Antibody variants against a TfoX N-terminal domain-containing protein

The target is a TfoX N-terminal domain-containing protein from Burkholderiaceae, possibly a single domain of it: MATRRPDPFIEHLLELMGPLAARIGPVTAKRMFGGHGLFYDGLMFALVSGGTCYLKADDATRGKFEAEGSEPFRYQSAKREVTMRHYLSLPPAALESPAAMTPWAKLAVEAALRLGNAG

The starting antibody Fv, with its heavy (H:) and light (L:) chains each numbered sequentially, is: VH: QVQLVQSGAEVKKPGASVKVSCKASGYNININGINWMRQAPGQGLEWMGWIQDFLKKATYADKFQGRVTFTLDTSISTAYMELSRLRSDDTAVYYCARIRYVEPSGNRKIDIWGQGTLVTVSS VL: DVVMTQSPLSLPVTLGQPASISCRSSQSLVNSDGNSLLHWYLQKPGQSPQLLIYLASNRESGVPDRFSGSGSGTDFTLKISRVEAEDVGVYYCMQDLQRPYTFGQGTKLEIK

Predicted complex (target, then binder):
């Protein structure tokens, strides 16, 4: 499979997640239907669609996102609008610097781990 | 390359404790969890529990609750399992093993196992 | 606890012939995402276990394609299309849907 040209927004998000990646290991972006997923070693903690980044959230973290005005990811299926309640839009301030991004990205990884470890 | 290298075999008397180490290389043990299993001689595998540093969480199978403690020292990439009040039926090979996550579902798999540590409990 | 029952417990096979191992769980292993949380391991003589199949049917990287897994819910099968000498060992199924995570008793595969 040939390497495609990098999406500038994806590259910016990966840059902003540099401090997280230094702590946990490489963060990668992978093409997905309709956008990209952001992963640590098979653990998806963010999705990117329509120029918007959505971070993984669960009951422990949802309130923090909602306090910043974050909205769940929604898409149109053949029959209706689908709401993905575990993906909430990144607060805009997080895009300002790696330091601003890091606490939000950490919350996303934590939520992804809790959801992956449920059972 | 990813490896889990465990401490050497131990011989213990009943009532003692044992601490098995598991040193990880080739990945960051901070976020991927470590499972602990054991296998008595000639027997099947038994899950003891797991630990993960990123969430600061350890989980123990009920059978071992109160006798086993898992710890991590991320500065030297090493996990530890300590089993106390040993009895003869604790004689087993003890394994550490890495949790990985499966794309894109995030479900778990246990992919890399340490070489095992034989603990023999005899009077 | 979820009880995992393997059949057969002893499996002598002629080289080059197929082998099939059954694993049954005492309750459904289907997760909320539709996957069955059932995995297969091989423990070769003197070695630690190695992952063969994860989530019922996915072959781990580096595992020969003569190994396949199938099934869903409570009934699962591991198949080896043509047994080779290196396939000797004990095969375990394992569930991680509910704690404690549990293994089957093991199936010892031997060459006749």
């Amino acid at each position: 499979m040939a390497t495609r040209r990098p999406d500038p927004f994806i590259e910016h998000l990966l840059e902003l997640m540099g401090p997280l990646a230094a702590r946990i290991g490489p963060v990668t972006a992978k093409r997905m239907f309709g956008g990209h997923g952001l992963f640590y070693d098979g653990l998806m903690f963010a999705l990117v669609s329509g120029g918007t980044c959505y971070l993984k959230a669960d009951d422990a973290t949802r309130g923090k996102f909602e306090a910043e005005g974050s909205e769940p990811f929604r898409y149109q299926s053949a029959k209706r609008e689908v709401t993905m309640r575990h993906y909430l839009s990144l607060p805009p301030a997080a895009l300002e610097s790696p330091a601003a991004m890091t606490p939000w990205a950490k919350l996303a990884v934590e939520a992804a781990l809790r959801l992956g470890n449920a059972g | 390359q990813v490896q889990l290298v465990q401490s050497g075999a131990e011989v213990k008397k009943p009532g003692a404790s044992v601490k098995v180490s598991c040193k990880a290389s080739g990945y960051n043990i901070n976020i991927n969890g470590i499972n602990w299993m054991r296998q008595a001689p000639g027997q099947g595998l038994e899950w003891m529990g797991w630990i993960q540093d990123f969430l600061k969480k350890a989980t123990y199978a009920d059978k071992f609750q109160g006798r086993v403690t898992f710890t991590l020292d991320t500065s030297i990439s090493t996990a530890y399992m300590e089993l106390s009040r040993l009895r003869s039926d604790d004689t087993a090979v003890y394994y550490c093993a890495r949790i990985r996550y499966v794309e894109p579902s995030g479900n778990r798999k246990i992919d890399i196992w340490g070489q095992g540590t034989l603990v023999t409990v005899s009077s | 606890d979820v009880v995992m029952t393997q059949s057969p417990l002893s499996l002598p096979v002629t080289l080059g012939q197929p082998a099939s191992i059954s694993c049954r769980s005492s309750q459904s292993l289907v997760n909320s995402d539709g996957n069955s949380l059932l995995h297969w391991y091989l423990q070769k003589p003197g070695q630690s276990p190695q992952l063969l199949i994860y989530l019922a049917s996915n072959r781990e990287s580096g595992v020969p394609d003569r190994f396949s897994g199938s099934g869903s819910g409570t009934d699962f099968t591991l198949k080896i299309s043509r047994v080779e000498a290196e396939d000797v060992g004990v095969y375990y199924c394992m569930q991680d849907l509910q704690r404690p995570y549990t293994f089957g008793q093991g199936t010892k595969l031997e060459i006749k």

All structures and verdicts on binding here are computed, and none has been measured.

What does H:I31Y do in CDR-H1, where the isoleucine rests against target residues I24 and Y40? (Target residues carry no prefix throughout.) It brings a large predicted loss against the starting design, which remains the current lead. The mutant cannot be placed reliably on the target, so its contacts are unknown. A tyrosine ring may be too big for a spot that suits a compact, branched side chain.

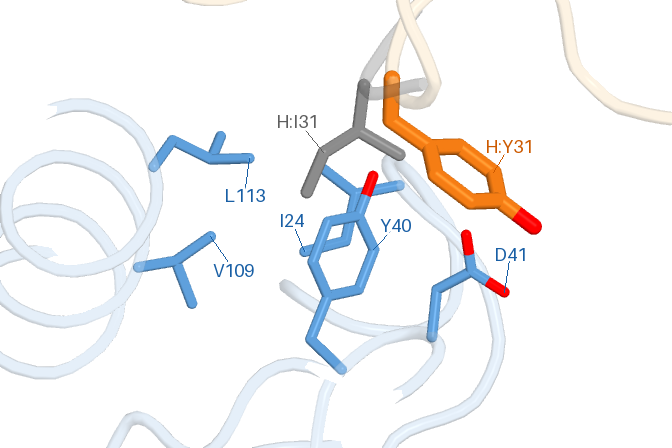
H:I31Y is shown with target I24, Y40 and L113, the old side chain in gray, the new one in orange and the target's residues in blue. Here and below, any dashes link polar atoms that lie close in one sampled model; the text counts only contacts that most of the models share.

How does a mutant with both H:N30V and H:G106D fare? The CDR-H1 asparagine only grazes R23, and the CDR-H3 glycine brushes G42 and G116. The result is a large predicted gain, and both edits are carried forward in the current lead. The valine lies against I24, while the aspartate forms a salt bridge with target K56 and touches L115. Elsewhere, H:I31 trades Y40 for L43, H:Q52 reaches L113, and H:R100 hydrogen-bonds to the D41 backbone. H:N32 loses its hydrogen bond to Y40, and H:E103 its contact with G42. A nonpolar group beside an isoleucine and an acid beside a lysine are both plausible sources of the gain, but their shares cannot be separated.

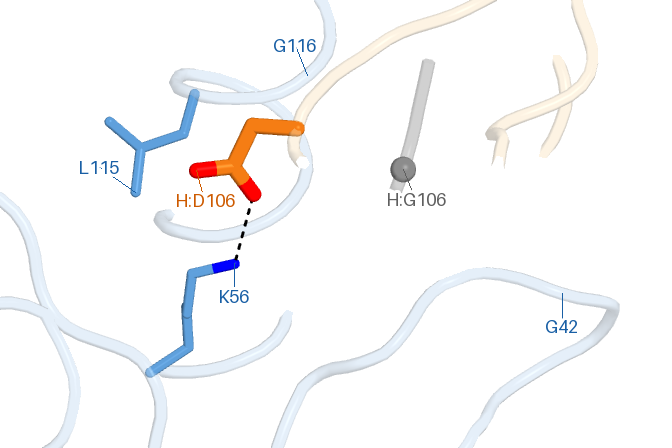
H:G106D is shown with target G42, K56, L115 and G116.

What happens with H:N28W, at a CDR-H1 asparagine that sits against I24? The predicted loss is large, and the edit is dropped. No dependable bound arrangement emerges. Although I24 is hydrophobic, there is probably too little room beside it for an indole in place of a small polar side chain.

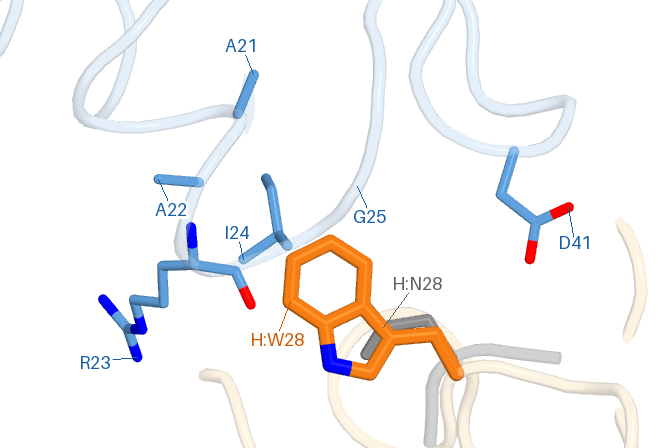
H:N28W is laid onto the current lead's pose, near target R23, I24 and G25.

What comes of combining H:Y101R with L:Y101T? The CDR-H3 tyrosine lies across L43, L113, G116 and N117 and hydrogen-bonds to N117, whereas the CDR-L3 tyrosine only skims N117. Together the edits give a large predicted loss, and the current lead stands. The modelled complex is too uncertain to show new contacts. The heavy-chain edit is the likelier cause, since it replaces a ring beside two leucines with a charge, but this mutant does not isolate it.

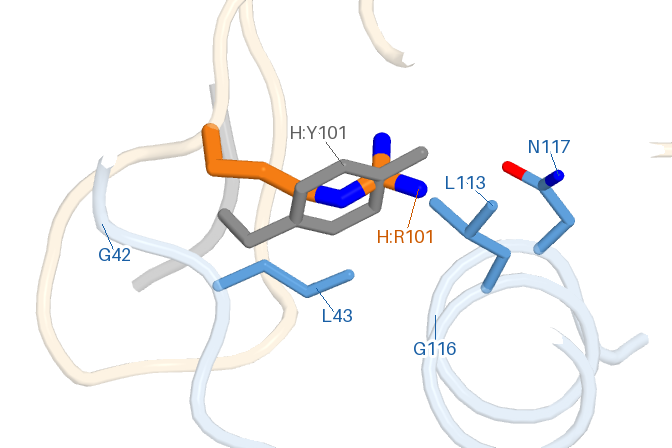
H:Y101R is shown with target L43, L113, G116 and N117.

How does H:N32H compare, given that this CDR-H1 asparagine hydrogen-bonds to both the backbone and the side chain of D41? The prediction is essentially unchanged, and the asparagine stays. Histidine keeps both kinds of bond and also presses against D41. H:I31 regains Y40 and H:P104 meets M32, but the salt bridge from H:R100 to D41 disappears. The added packing and the lost charge pair may roughly cancel.

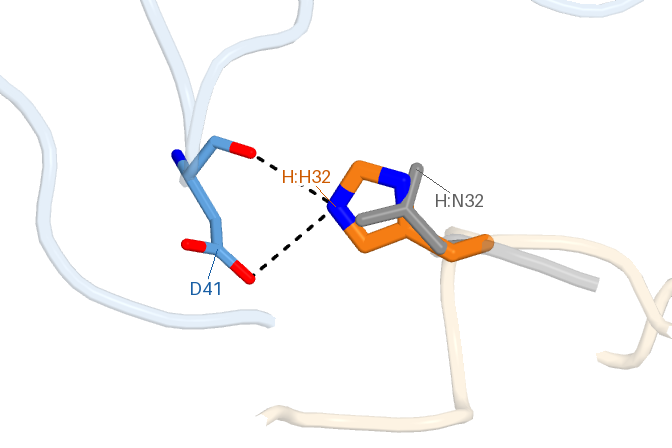
H:N32H is shown beside target D41.

What about L:N31K, at a CDR-L1 asparagine with no lasting contact with the target? This is a predicted gain, and the mutant becomes the current lead. The lysine itself just brushes L115. In the heavy chain, H:Q52 gains a hydrogen bond to N117, H:E103 meets G42 again, and H:I31 shifts from L43 to Y40. The longer side chain may help seat the antibody against the end of the target's last helix, though so faint a contact does not explain the gain by itself.

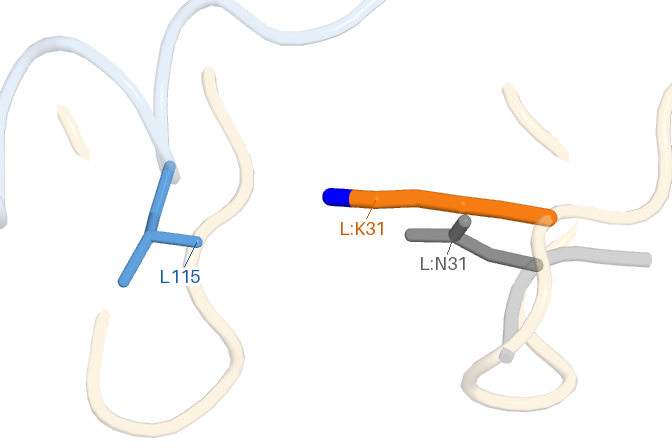
L:N31K is shown beside target L115.

What follows when H:E103D shortens a CDR-H3 acid that leans on F39 and G42? Neither a gain nor a loss is predicted, so the current lead keeps its glutamate. The aspartate makes only glancing contact with G42, and H:K56 comes close to the similarly charged R23. The glutamate's packing seems to matter little, at least while the position stays acidic.

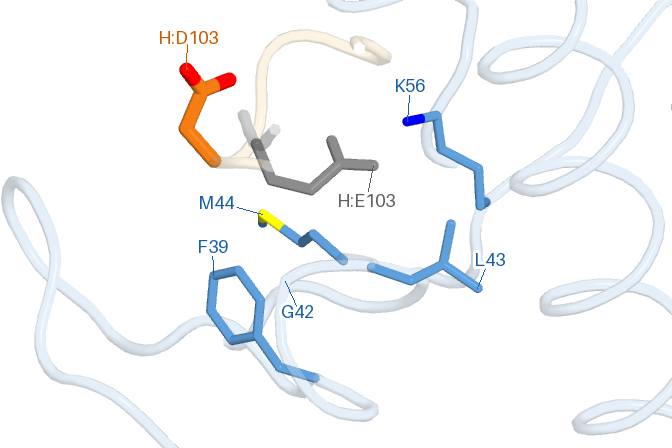
H:E103D is shown with target F39, G42, M44 and K56.

What is the effect of H:F54D in CDR-H2, where the phenylalanine nestles among I24, K106, V109, E110 and L113? A large predicted loss follows, and the edit is not kept. The mutant has no trustworthy placement on the target. The ring spans two helices, covering nonpolar side chains and probably the carbon stems of charged ones. Aspartate would leave much of that space empty and put a poorly solvated charge near E110.

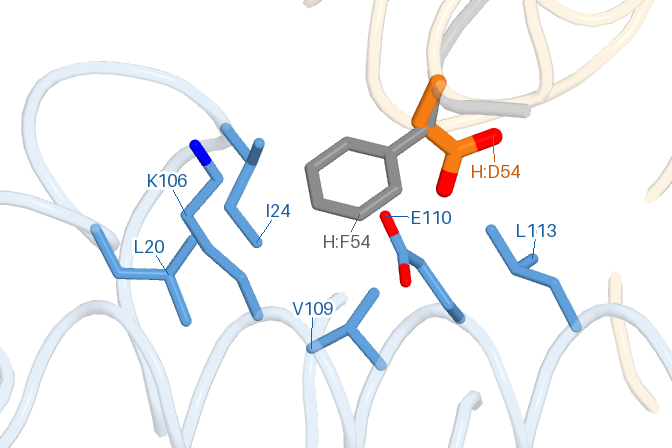
H:F54D is laid onto the current lead's pose, among target I24, K106, V109, E110 and L113.

How do H:Y101T and H:R108E behave together in CDR-H3? The tyrosine covers L43, L113, G116 and N117, with a hydrogen bond to N117. The arginine touches N117 and hydrogen-bonds to the backbone of G116, N117 and A118. The pair is set aside after a large predicted loss, with no clear binding mode to inspect. Threonine probably lacks the ring's reach. Glutamate cannot donate arginine's hydrogen bonds, and a negative charge is poorly suited to the exposed carbonyls at a helix's C-terminal end. Either edit or both could be responsible.

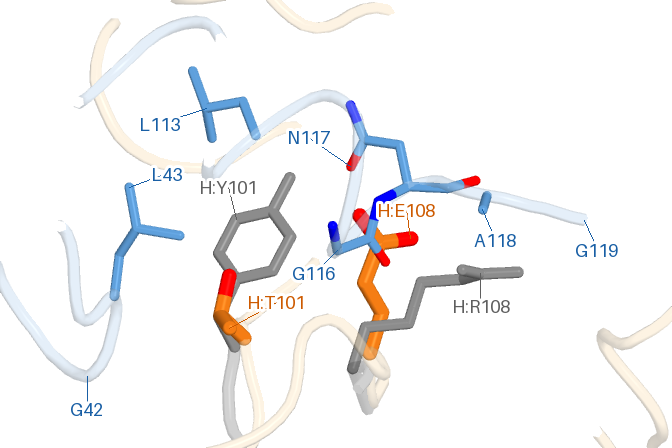
H:Y101T and H:R108E are laid onto the current lead's pose, near target L43, L113, G116, N117 and A118.

What does H:Y27E do at a CDR-H1 tyrosine that has no consistent partner on the target? It produces a large predicted loss, so the tyrosine stays. The mutant's position on the target is uncertain, and the old contacts offer no explanation. An aromatic residue here often supports the shape of CDR-H1, so a charged replacement might displace neighbours such as H:N28 and H:I31.

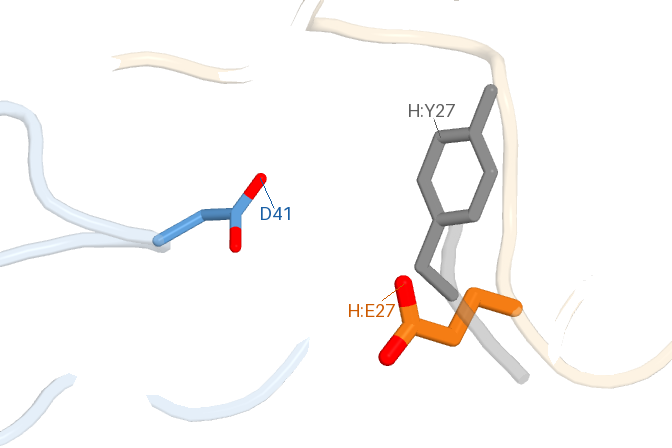
H:Y27E is shown with target D41.

What if H:Y27V is paired with H:P104G? The tyrosine again has no regular target contact, and the CDR-H3 proline lightly touches M44. This mutant shows a predicted loss and is not carried forward. The valine makes no stable contact either, and the glycine grazes G42. H:N32 gains a hydrogen bond to Y40, but H:E103 leaves G42 and H:K56 approaches the like charge of R23. Valine may support CDR-H1 less well than tyrosine, and glycine may loosen CDR-H3, though neither effect is tested alone.

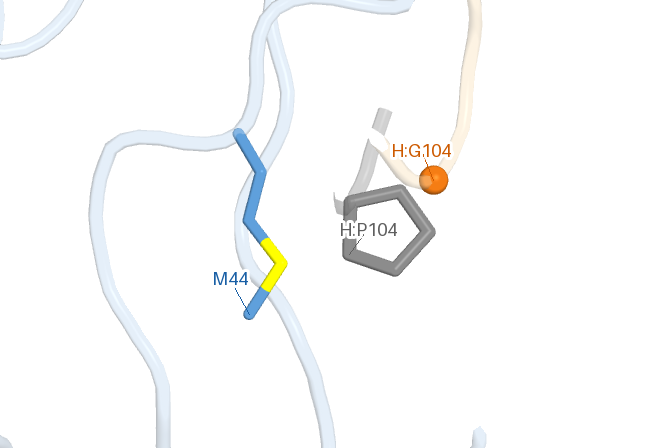
H:P104G is shown beside target M44.

How does L:D33N turn out, neutralising a CDR-L1 aspartate that makes no sustained contact with the target? A predicted gain makes this mutant the current lead. The asparagine does not engage the target either, but nearby L:K31 now hydrogen-bonds to the L115 backbone, and H:S105 to target K56. Meanwhile H:E103 loses G42, and H:K56 sits near R23. The benefit appears indirect: removing a negative charge may free L:K31 to turn toward the target.

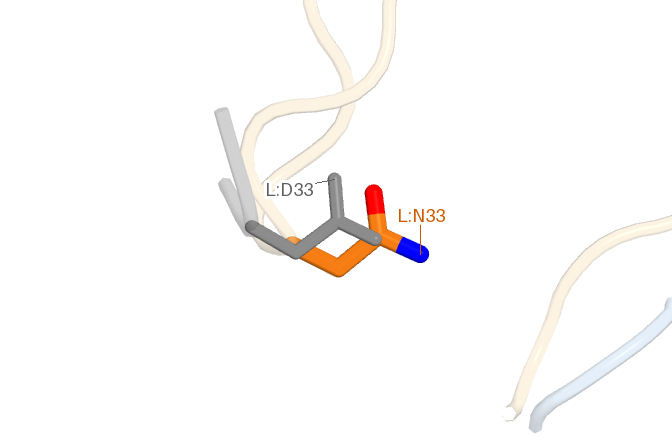
L:D33N is shown with no target residue near enough to be drawn.

What results from H:D106Y together with L:K31S? The aspartate forms a salt bridge with target K56 and touches L115, while the light-chain lysine hydrogen-bonds to the backbone of L115 and A118. The outcome is a predicted loss, and neither edit is kept. The tyrosine lies against target K56, H86 and L115, but the serine finds no lasting partner. H:S105 loses its bond to target K56, and H:E103 gains a backbone-to-backbone bond with G42. The new contacts apparently fail to make up for the lost salt bridge and hydrogen bonds, although the cost cannot be assigned to one edit.

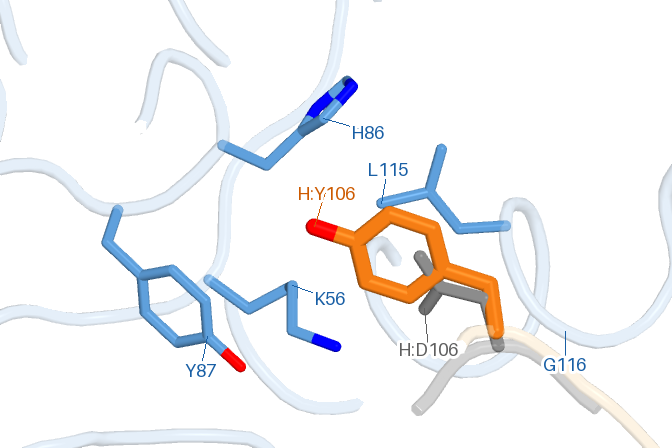
H:D106Y is shown with target K56, H86, Y87 and L115.

What does H:Y101N do on its own, replacing the ring that contacts L43, L113, G116 and N117 and hydrogen-bonds to N117? It gives a predicted loss, leaving the current lead in place. Asparagine still touches L43 and finds a hydrogen bond to the A112 backbone, but gives up the tyrosine's other contacts. H:R108 now rests against G116 while losing its backbone bonds to G116 and N117, and H:S105 lets go of target K56. H:V30 gains contact with I24, and H:R100 a bond to the D41 backbone. A small neutral amide seems to fit the site without filling it.

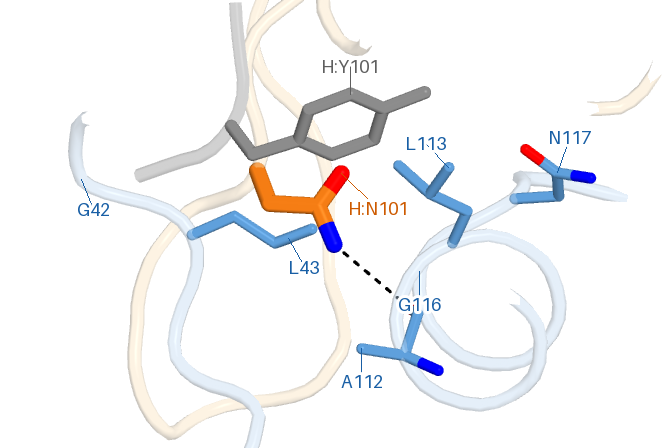
H:Y101N is shown with target L43, A112, L113 and N117.

How does H:Y101E fare at that same tyrosine, set among L43, L113, G116 and N117? Here the predicted loss is large, and the tyrosine is retained. Glutamate reaches L43 and L113 but no longer engages G116 or N117. H:Q52 also loses its hydrogen bond to N117, and H:R108 its bonds to the N117 and A118 backbone. Placing a charge against two leucines is probably costly, which could explain why glutamate does worse than asparagine. Both mutants suggest that the ring also helps hold the target's helix end where H:R108 can bond to it.

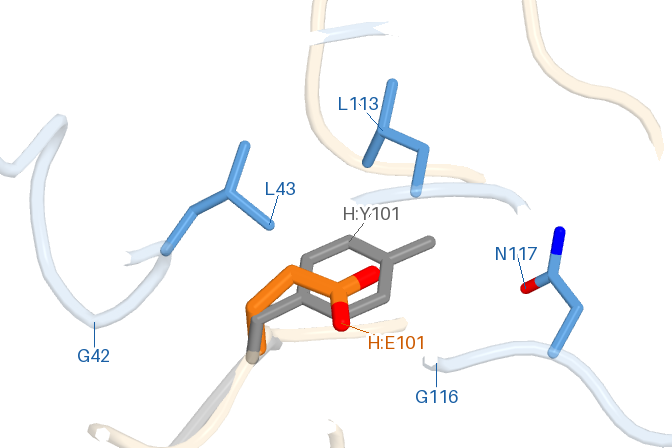
H:Y101E is shown with target L43, L113, G116 and N117.

The best design of the series carries H:N30V, H:G106D, L:N31K and L:D33N. It shows a large predicted gain over the start, and its interface is modelled with confidence. Its sequence is: VH: QVQLVQSGAEVKKPGASVKVSCKASGYNIVINGINWMRQAPGQGLEWMGWIQDFLKKATYADKFQGRVTFTLDTSISTAYMELSRLRSDDTAVYYCARIRYVEPSDNRKIDIWGQGTLVTVSS VL: DVVMTQSPLSLPVTLGQPASISCRSSQSLVKSNGNSLLHWYLQKPGQSPQLLIYLASNRESGVPDRFSGSGSGTDFTLKISRVEAEDVGVYYCMQDLQRPYTFGQGTKLEIK

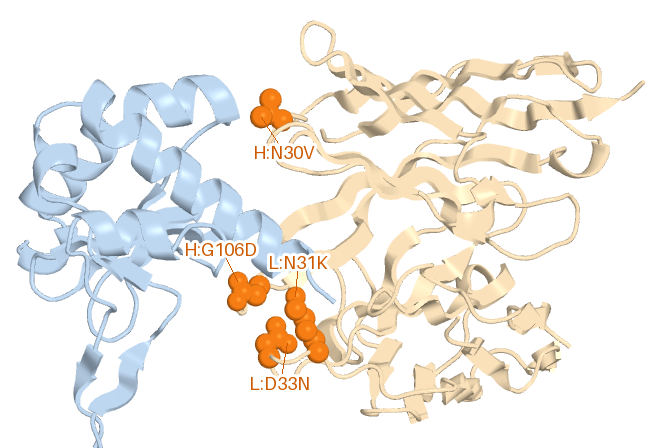
The whole final complex is shown with the target in pale blue, the antibody in pale orange and the side chains that differ from the start as orange spheres.

What, then, does this target want from a binder? The predictions favor hydrophobic cover over I24, L43 and L113. That means an aromatic ring at H:F54 between the helices, with H:L55 alongside, a compact nonpolar side chain at H:I31, and a tyrosine at H:Y101 that both covers the leucines and hydrogen-bonds to N117.

Around that core, they favor matched polar partners. In the final model, H:D106 pairs with target K56, H:R100 with D41 and H:E103 with K30, and a shorter acid appears tolerable at H:E103. The long, positive side chains of H:R108 and L:K31 donate hydrogen bonds to the backbone from L115 to A118, and a neutral L:N33 is preferred to an acid nearby. The gain from H:V30 and H:D106 is seen only with the two together.

The predictions argue against bulky rings in place of H:N28 or H:I31, an acid in place of H:F54, and small or charged replacements for H:Y101. They also favor keeping H:Y27, which seems to matter despite having no steady contact with the target.